# Mutational analysis of a minibinder against a DUF1874 domain-containing protein

The target was a DUF1874 domain-containing protein from Chloroflexota, or possibly one domain of it: MTTYLGNALSLNMFDIGADGLQIDIRPILPAEIPADAISIIGHEDMAALVARVLGRVVYVNRESVTLTQGDILFVAQYRGPRLAAGETQLPSGAKLEFYRVTTKRSS

The starting design was a minibinder of 93 residues: MTKKEIAKFLQILSVDFNGQIDKYKDEFKDPGDLIELVTFFISNVITIGKEKVKEKFSEKSKKLGVNADEMFEYLYNEFKKKKKEFLEKKKKQ

Backbone model:
Amino acid sequence: MTTYLGNALSLNMFDIGADGLQIDIRPILPAEIPADAISIIGHEDMAALVARVLGRVVYVNRESVTLTQGDILFVAQYRGPRLAAGETQLPSGAKLEFYRVTTKRSS
Amino acid sequence: MTKKEIAKFLQILSVDFNGQIDKYKDEFKDPGDLIELVTFFISNVITIGKEKVKEKFSEKSKKLGVNADEMFEYLYNEFKKKKKEFLEKKKKQ
Repeated sequence: MTTYLGNALSLNMFDIGADGLQIDIRPILPAEIPADAISIIGHEDMAALVARVLGRVVYVNRESVTLTQGDILFVAQYRGPRLAAGETQLPSGAKLEFYRVTTKRSS
Repeated sequence: MTKKEIAKFLQILSVDFNGQIDKYKDEFKDPGDLIELVTFFISNVITIGKEKVKEKFSEKSKKLGVNADEMFEYLYNEFKKKKKEFLEKKKKQ
């Protein structure tokens, strides 16, 4: 079991297979994200923004990962105007929402 | 180090830094600035090396209005210590 923290959700992150995959997405509070989650946030500005909101270090990691059964992905979803280059603080009216993503084989 | 080893090491280093940066919180008016500086350090120290990360860390701290030179040396020494421990553990496995 590996726990990740990312800033996006895409089909490339899953091994879906011929029988399909059930994906569970639940809103969560930032405090529910384990301190030892592996960051897969690939942009320095986004990592810094998430770090400020969580109040803890969030490093840049550009590795692609594929979730397997038992893995947990936490997603920090940015909602707001497009961030300017170098912007590391949450713009007025923007927010960061947090989700927990897990998978289960359909069969 | 391989990419997998770097990712594992950065996880270990991140947990260590989060446990230790509270001692610097009183040096910052905005605790978020502390978090930003430490996050910048860990994200860059392996990829660009000590001299470049020190230069950019100093530029960033000046823009934030803080003198973080002592903190940089602390972070770098802790990074070296943790890297040495990580590599020694790998040898014993």

The site combined the target's helical residues Glu44, Ala51 and Arg52 with loop residues, notably Asp36, Ile38, Gly55 through Val60, and Thr88. The binder met it with helices 1 and 2 and the loop between them. All structures and outcomes were model predictions, and experiments might give different answers.

Each round compared a variant with the parent, the best design up to that point. Mutations were carried forward only when the variant improved on it.

## Round 1: Ser14Ala and Asn18Leu

Together, Ser14Ala and Asn18Leu were predicted to diminish binding. In helix 1, Ala14 kept its contact with target Tyr59 and added Val57. Leu18 still touched target Arg56 but lost Val57, including a hydrogen bond to its backbone. A leucine side chain cannot form that bond, which may explain the decline.

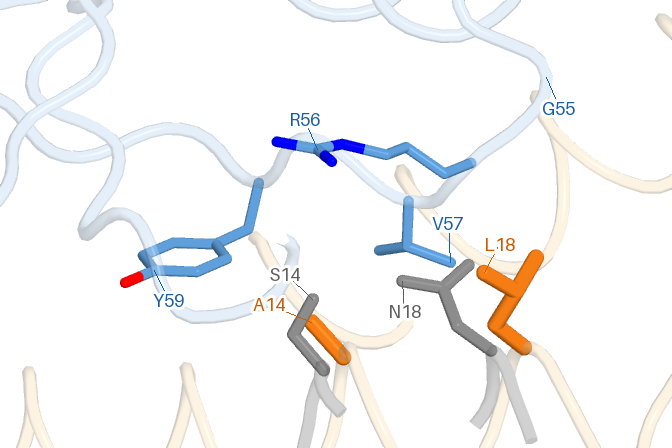
Asn18Leu and Ser14Ala beside target Gly55, Arg56, Val57 and Tyr59, with old side chains gray, new ones orange and target residues blue. The close-ups each come from a single predicted structure, whose polar contacts are dashed; the text goes by what most predictions agree on, which may be fewer bonds.

## Round 2: Asp30Trp and Phe40Leu

The variant carrying Asp30Trp and Phe40Leu was far inferior by the score. In the binder's loop, Asp30 had formed a salt bridge with target Arg52, while Phe40 in helix 2 had rested against target Glu44. Neither replacement held a steady contact, and a new salt bridge from binder Lys56 to target Glu44 evidently did not compensate.

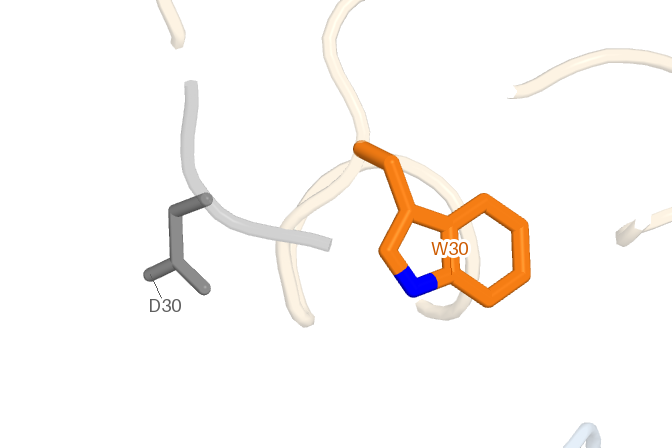
Asp30Trp, with the old binder laid onto the new pose and no target residue close enough to draw.

## Round 3: Asp30Leu and Asn44Leu

Asp30Leu with Asn44Leu was predicted to destabilize the complex greatly. The leucines removed the groups that had formed the salt bridge to target Arg52 and a hydrogen bond from helix 2 to target Glu44. The variant could not be placed reliably, so its contacts remained unknown.

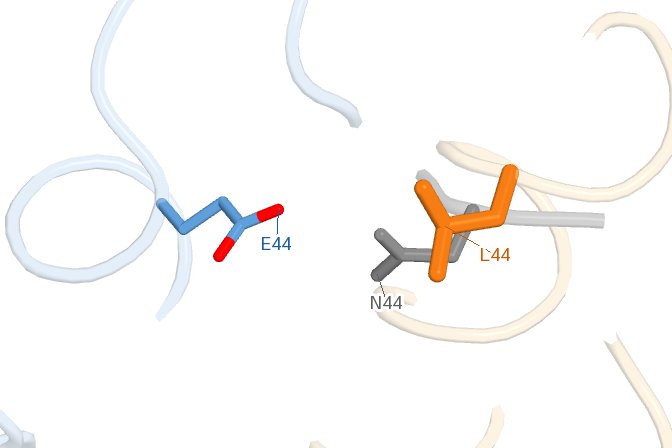
Asn44Leu shown with target Glu44.

## Round 4: Ser14Gly and Ile21Thr

Ser14Gly and Ile21Thr, both in helix 1, left predicted binding about the same, and the parent was retained. Gly14 only grazed target Val57 and Tyr59, and position 21 lost its marginal contact with Val57. Neither original side chain appeared essential.

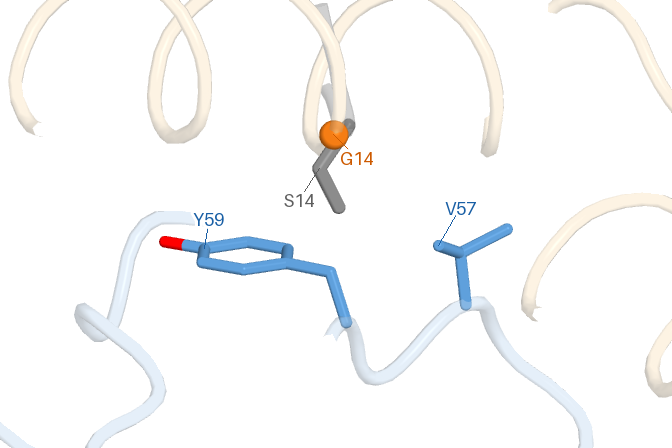
Ser14Gly near target Val57 and Tyr59.

## Round 5: Asn18Tyr and Val38His

Combining Asn18Tyr with Val38His was predicted to diminish binding. Like leucine before it, Tyr18 touched target Arg56 but lost the hydrogen bond to the Val57 backbone. In helix 2, the more polar His38 only brushed target Val57, against which valine had sat. Either loss could have been responsible.

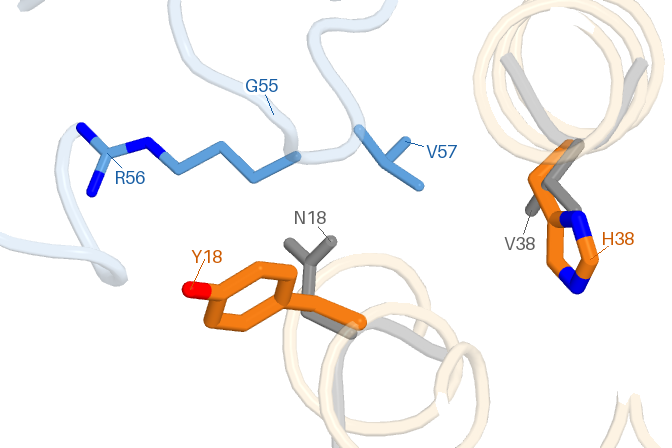
Asn18Tyr and Val38His around target Gly55, Arg56 and Val57.

## Round 6: Gln11Met and Lys91Ala

Gln11Met and Lys91Ala were predicted to boost binding, and both entered the parent. In helix 1, Met11 gave up glutamine's hydrogen bond to the backbone of target Asp36 but stayed against Asp36 and Ile38, where its nonpolar chain may have suited the isoleucine. Position 91, in helix 4, had no stable target contact before or after. Met11 was thus the likelier contributor, although it was not tested alone.

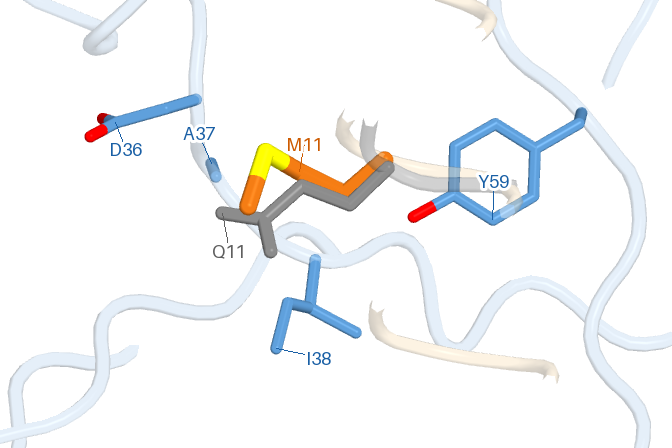
Gln11Met beside target Asp36, Ala37, Ile38 and Tyr59.

## Round 7: Asp33Gln

Asp33Gln was inferior to the new parent by the score. The neutral amide in helix 2 lost aspartate's salt bridge and scarcely reached target Arg52. The backbone of binder Gly32 gained a hydrogen bond to that arginine, apparently without offsetting the cost of glutamine here.

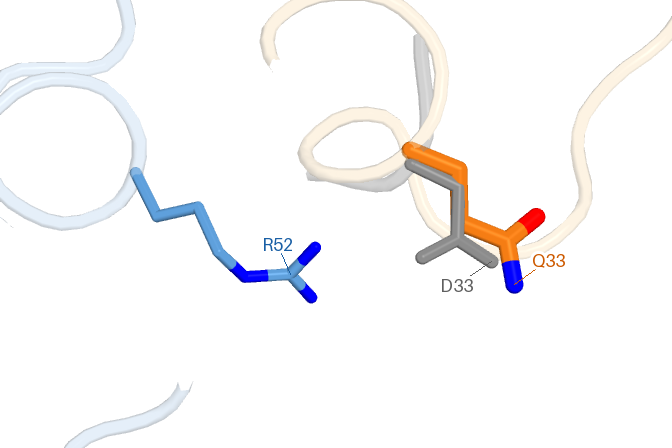
Asp33Gln next to target Arg52.

## Round 8: Asp30Leu and Ile35Ala

Asp30Leu paired with Ile35Ala was predicted to diminish binding sharply. Leu30 lost the salt bridge to target Arg52, and the short Ala35 in helix 2 kept target Gly55 and Arg56 but no longer reached Ala51. All three variants lacking Asp30 had fared very poorly, suggesting that its charge mattered, though each carried a second mutation.

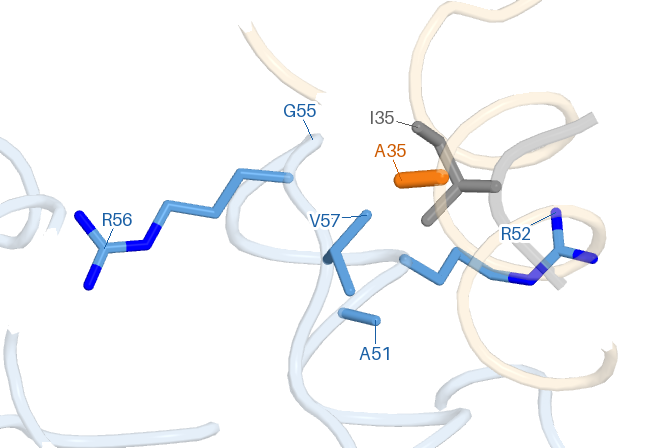
Ile35Ala among target Ala51, Arg52, Gly55, Arg56 and Val57.

## Round 9: Asn18Ser

On its own, Asn18Ser was predicted to destabilize the complex. Serine made only glancing contact with target Arg56 and Val57, and the hydrogen bond to the backbone disappeared. Taken with the leucine and tyrosine variants, this suggested that the position needed both the reach and the polar amide of asparagine.

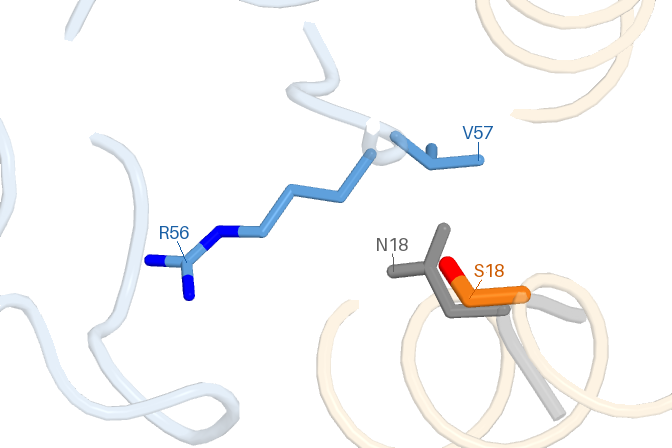
Asn18Ser beside target Arg56 and Val57.

## Round 10: Asp33Glu

By the score, Asp33Glu was inferior to the parent. Glutamate preserved the salt bridge with target Arg52, so the contacts did not explain the result. Since glutamine had also fared worse, the extra methylene shared by both may have fitted poorly.

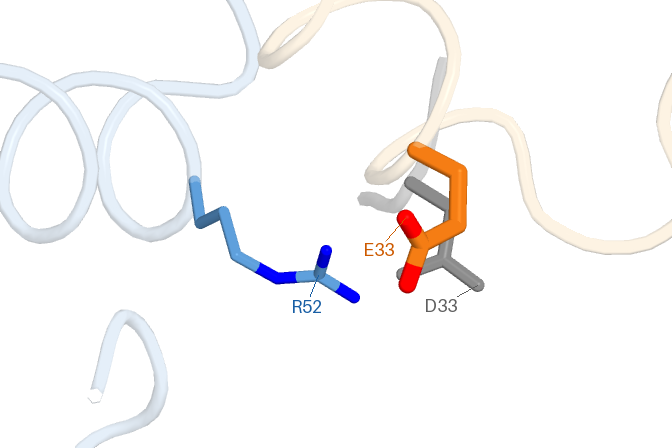
Asp33Glu with target Arg52.

## Round 11: Thr39Asn

Thr39Asn made little difference to predicted binding and was not kept. In helix 2, Asn39 maintained threonine's hydrogen bond to the backbone of target Val58 and added contact with Ala51 and Val58. The extra contact brought no evident benefit.

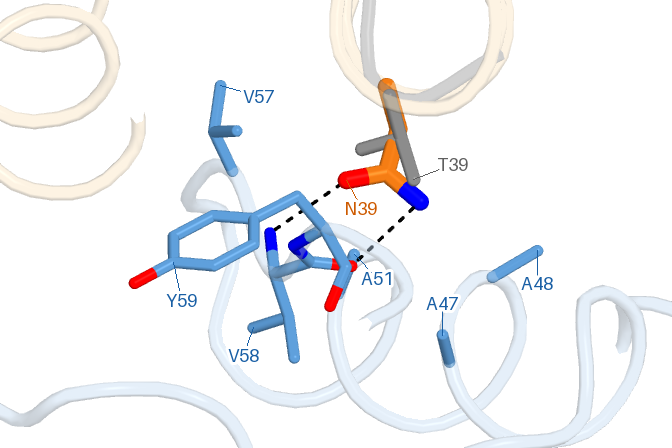
Thr39Asn amid target Ala47, Ala48, Ala51 and Val57 through Tyr59.

## Round 12: Ile42Val

Ile42Val was predicted to stabilize the complex and was carried forward. In the parent, this helix 2 residue had leaned on target Tyr59, whereas valine engaged both Val57 and Tyr59. Binder Ala7 also gained a backbone hydrogen bond to target Tyr59, while binder Met11 and Ser14 reached Tyr59 and Val57, respectively. The smaller side chain may have let both helices settle against the target loop.

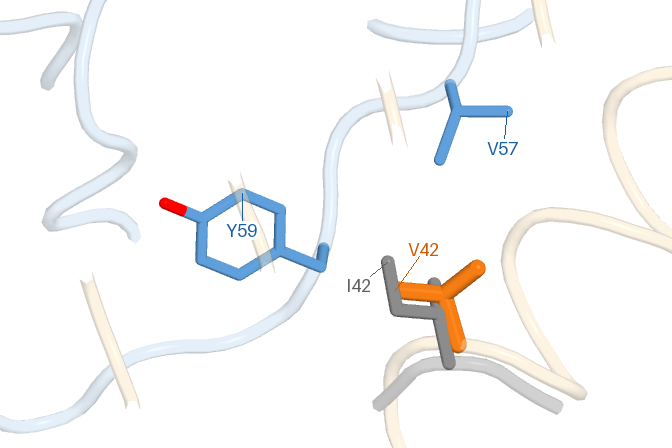
Ile42Val against target Val57 and Tyr59.

## Round 13: Asp33Gly and Ile35Val

With Asp33Gly and Ile35Val, the design was roughly level by the score, so the parent stood. Val35 preserved isoleucine's contacts with target Ala51, Gly55 and Arg56. Gly33 lost the salt bridge to target Arg52, but that arginine gained a hydrogen bond with the binder's Gly32 backbone and further contact with binder Glu36. The bridge from position 33 therefore seemed dispensable in this setting.

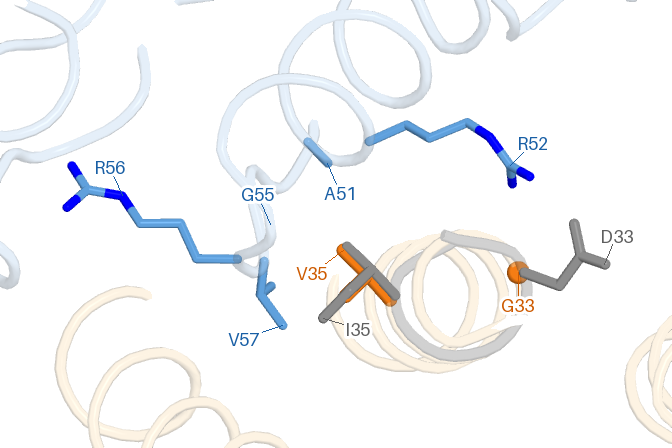
Ile35Val and Asp33Gly near target Ala51, Arg52 and Gly55 through Val57.

## Round 14: Glu36Lys

The charge reversal Glu36Lys, in helix 2, was predicted to diminish binding. Lysine still touched and hydrogen-bonded to target Thr88, but the salt bridge with Arg52 was gone. Exchanging a negative charge for a positive one near the arginine was the probable cause.

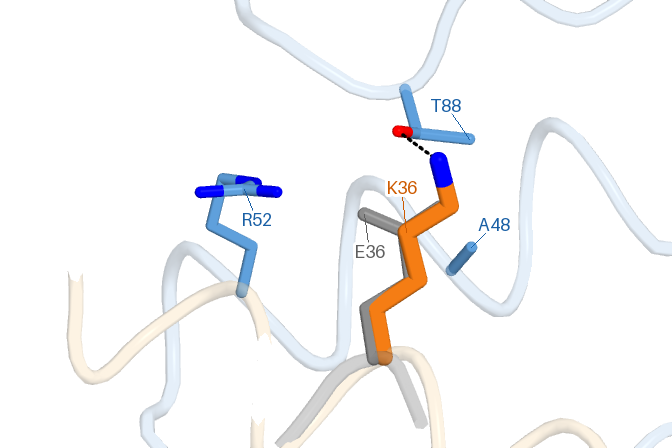
Glu36Lys with target Ala48, Arg52 and Thr88.

## Round 15: Met11Glu and Ile35Met

Met11Glu and Ile35Met were together predicted to destabilize the complex. Glu11 brought a negative charge close to target Asp36 and lost Ile38 and Tyr59, and the hydrogen bond from binder Ala7 also disappeared. Because Met35 kept the same partners as isoleucine, repulsion and lost nonpolar contact at position 11 offered the more plausible explanation.

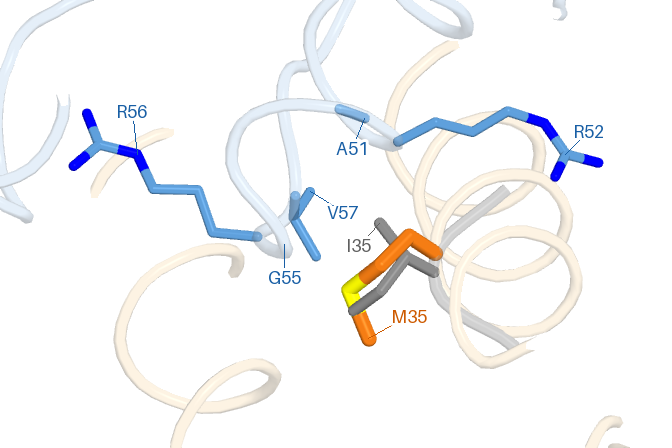
Ile35Met beside target Ala51, Arg52 and Gly55 through Val57.

## Round 16: Leu10Phe and Phe40Tyr

Leu10Phe with Phe40Tyr proved far inferior by the score. In helix 1, Phe10 lay against target Tyr59 as leucine had, while Tyr40 lost an already faint contact with target Glu44. Elsewhere, binder Lys3 gained a salt bridge to target Glu63, and binder Thr39 lost target Ala51. These modest changes did not account for so large a decline.

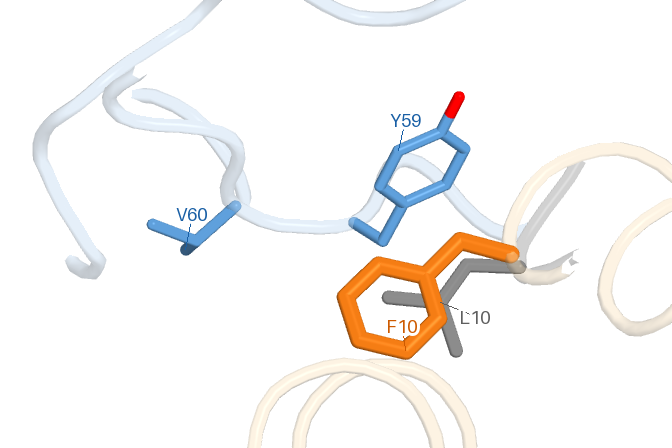
Leu10Phe near target Tyr59 and Val60.

## Round 17: Val42Met and Ser43Pro

The adjacent mutations Val42Met and Ser43Pro were predicted to destabilize the complex severely. Met42 kept target Tyr59 but lost Val57, and Pro43 gave up serine's contact with target Val60, including a hydrogen bond to its backbone. Binder Ala7 and Ser14 also lost the contacts gained in round 12. Proline may have distorted helix 2, and methionine may have crowded the interface.

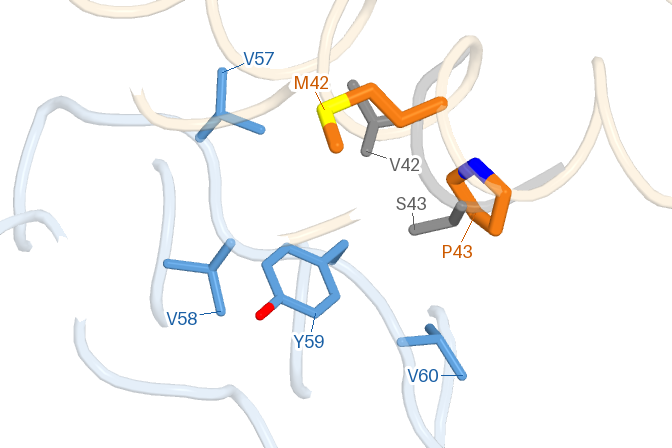
Val42Met and Ser43Pro along target Val57 through Val60.

## Round 18: Lys4His and Thr39Ser

The variant with Lys4His and Thr39Ser was superior by the score and became the parent. Position 4, in helix 1, only skimmed target Glu63 before and after. Ser39 lost contact with target Ala51 but kept the hydrogen bond to the Val58 backbone. Binder Met11 gained a backbone hydrogen bond to target Tyr59, and binder Glu36 settled against target Ala48 and Arg52. Removing a methyl group may have eased the fit, but the two mutations were not separated.

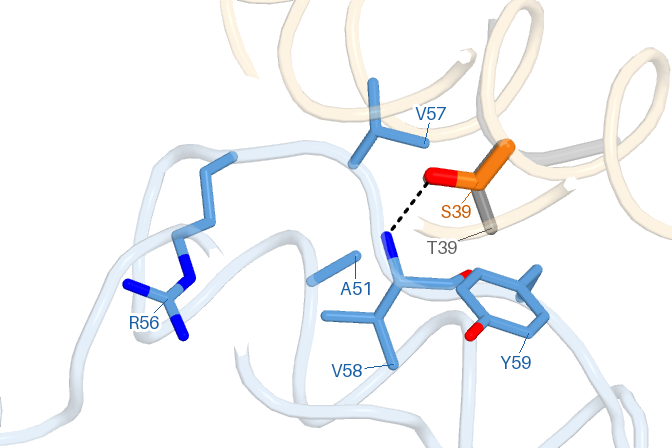
Thr39Ser beside target Ala51 and Arg56 through Tyr59.

## The final design and the preferences of the target

The best design carried Lys4His, Gln11Met, Thr39Ser, Ile42Val and Lys91Ala. It was far superior to the start by the score, and its interface was predicted with confidence.

Its sequence was: MTKHEIAKFLMILSVDFNGQIDKYKDEFKDPGDLIELVSFFVSNVITIGKEKVKEKFSEKSKKLGVNADEMFEYLYNEFKKKKKEFLEKKAKQ

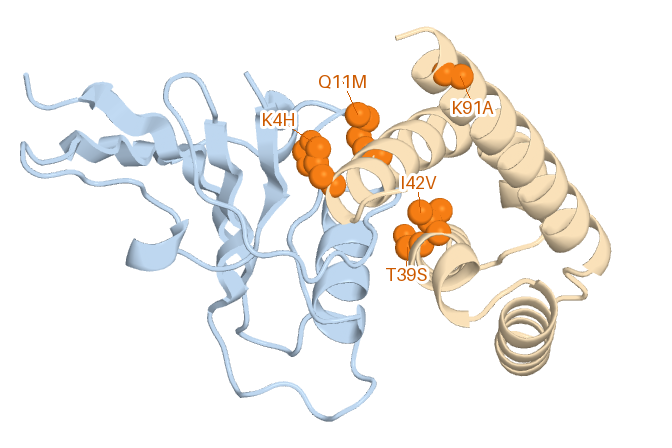
The final complex, with the target pale blue, the binder pale orange and side chains that differ from the start as orange spheres.

The predictions favored a binder that hydrogen-bonded to the backbone of target Val57, Val58 and Val60 through compact polar side chains, here Asn18, Ser39 and Ser43. Around these bonds they favored moderately sized nonpolar residues: binder Leu10, Met11, Val38 and Val42 over target Ile38, Val57 and Tyr59, and isoleucine or perhaps valine at position 35 against target Ala51. Target Arg52 was best met by acidic residues at binder positions 36 and, less directly shown, 30, with aspartate preferred to glutamate or glutamine at 33. Binder Phe40 and Asn44 covered target Glu44, although their individual contributions remained unresolved.

The predictions argued against replacing binder Asn18 or placing a positive charge at position 36. On the evidence of paired mutations, they also disfavored hydrophobic residues at 30, an acid at 11 near target Asp36, added bulk at 10 or 42, and proline at 43.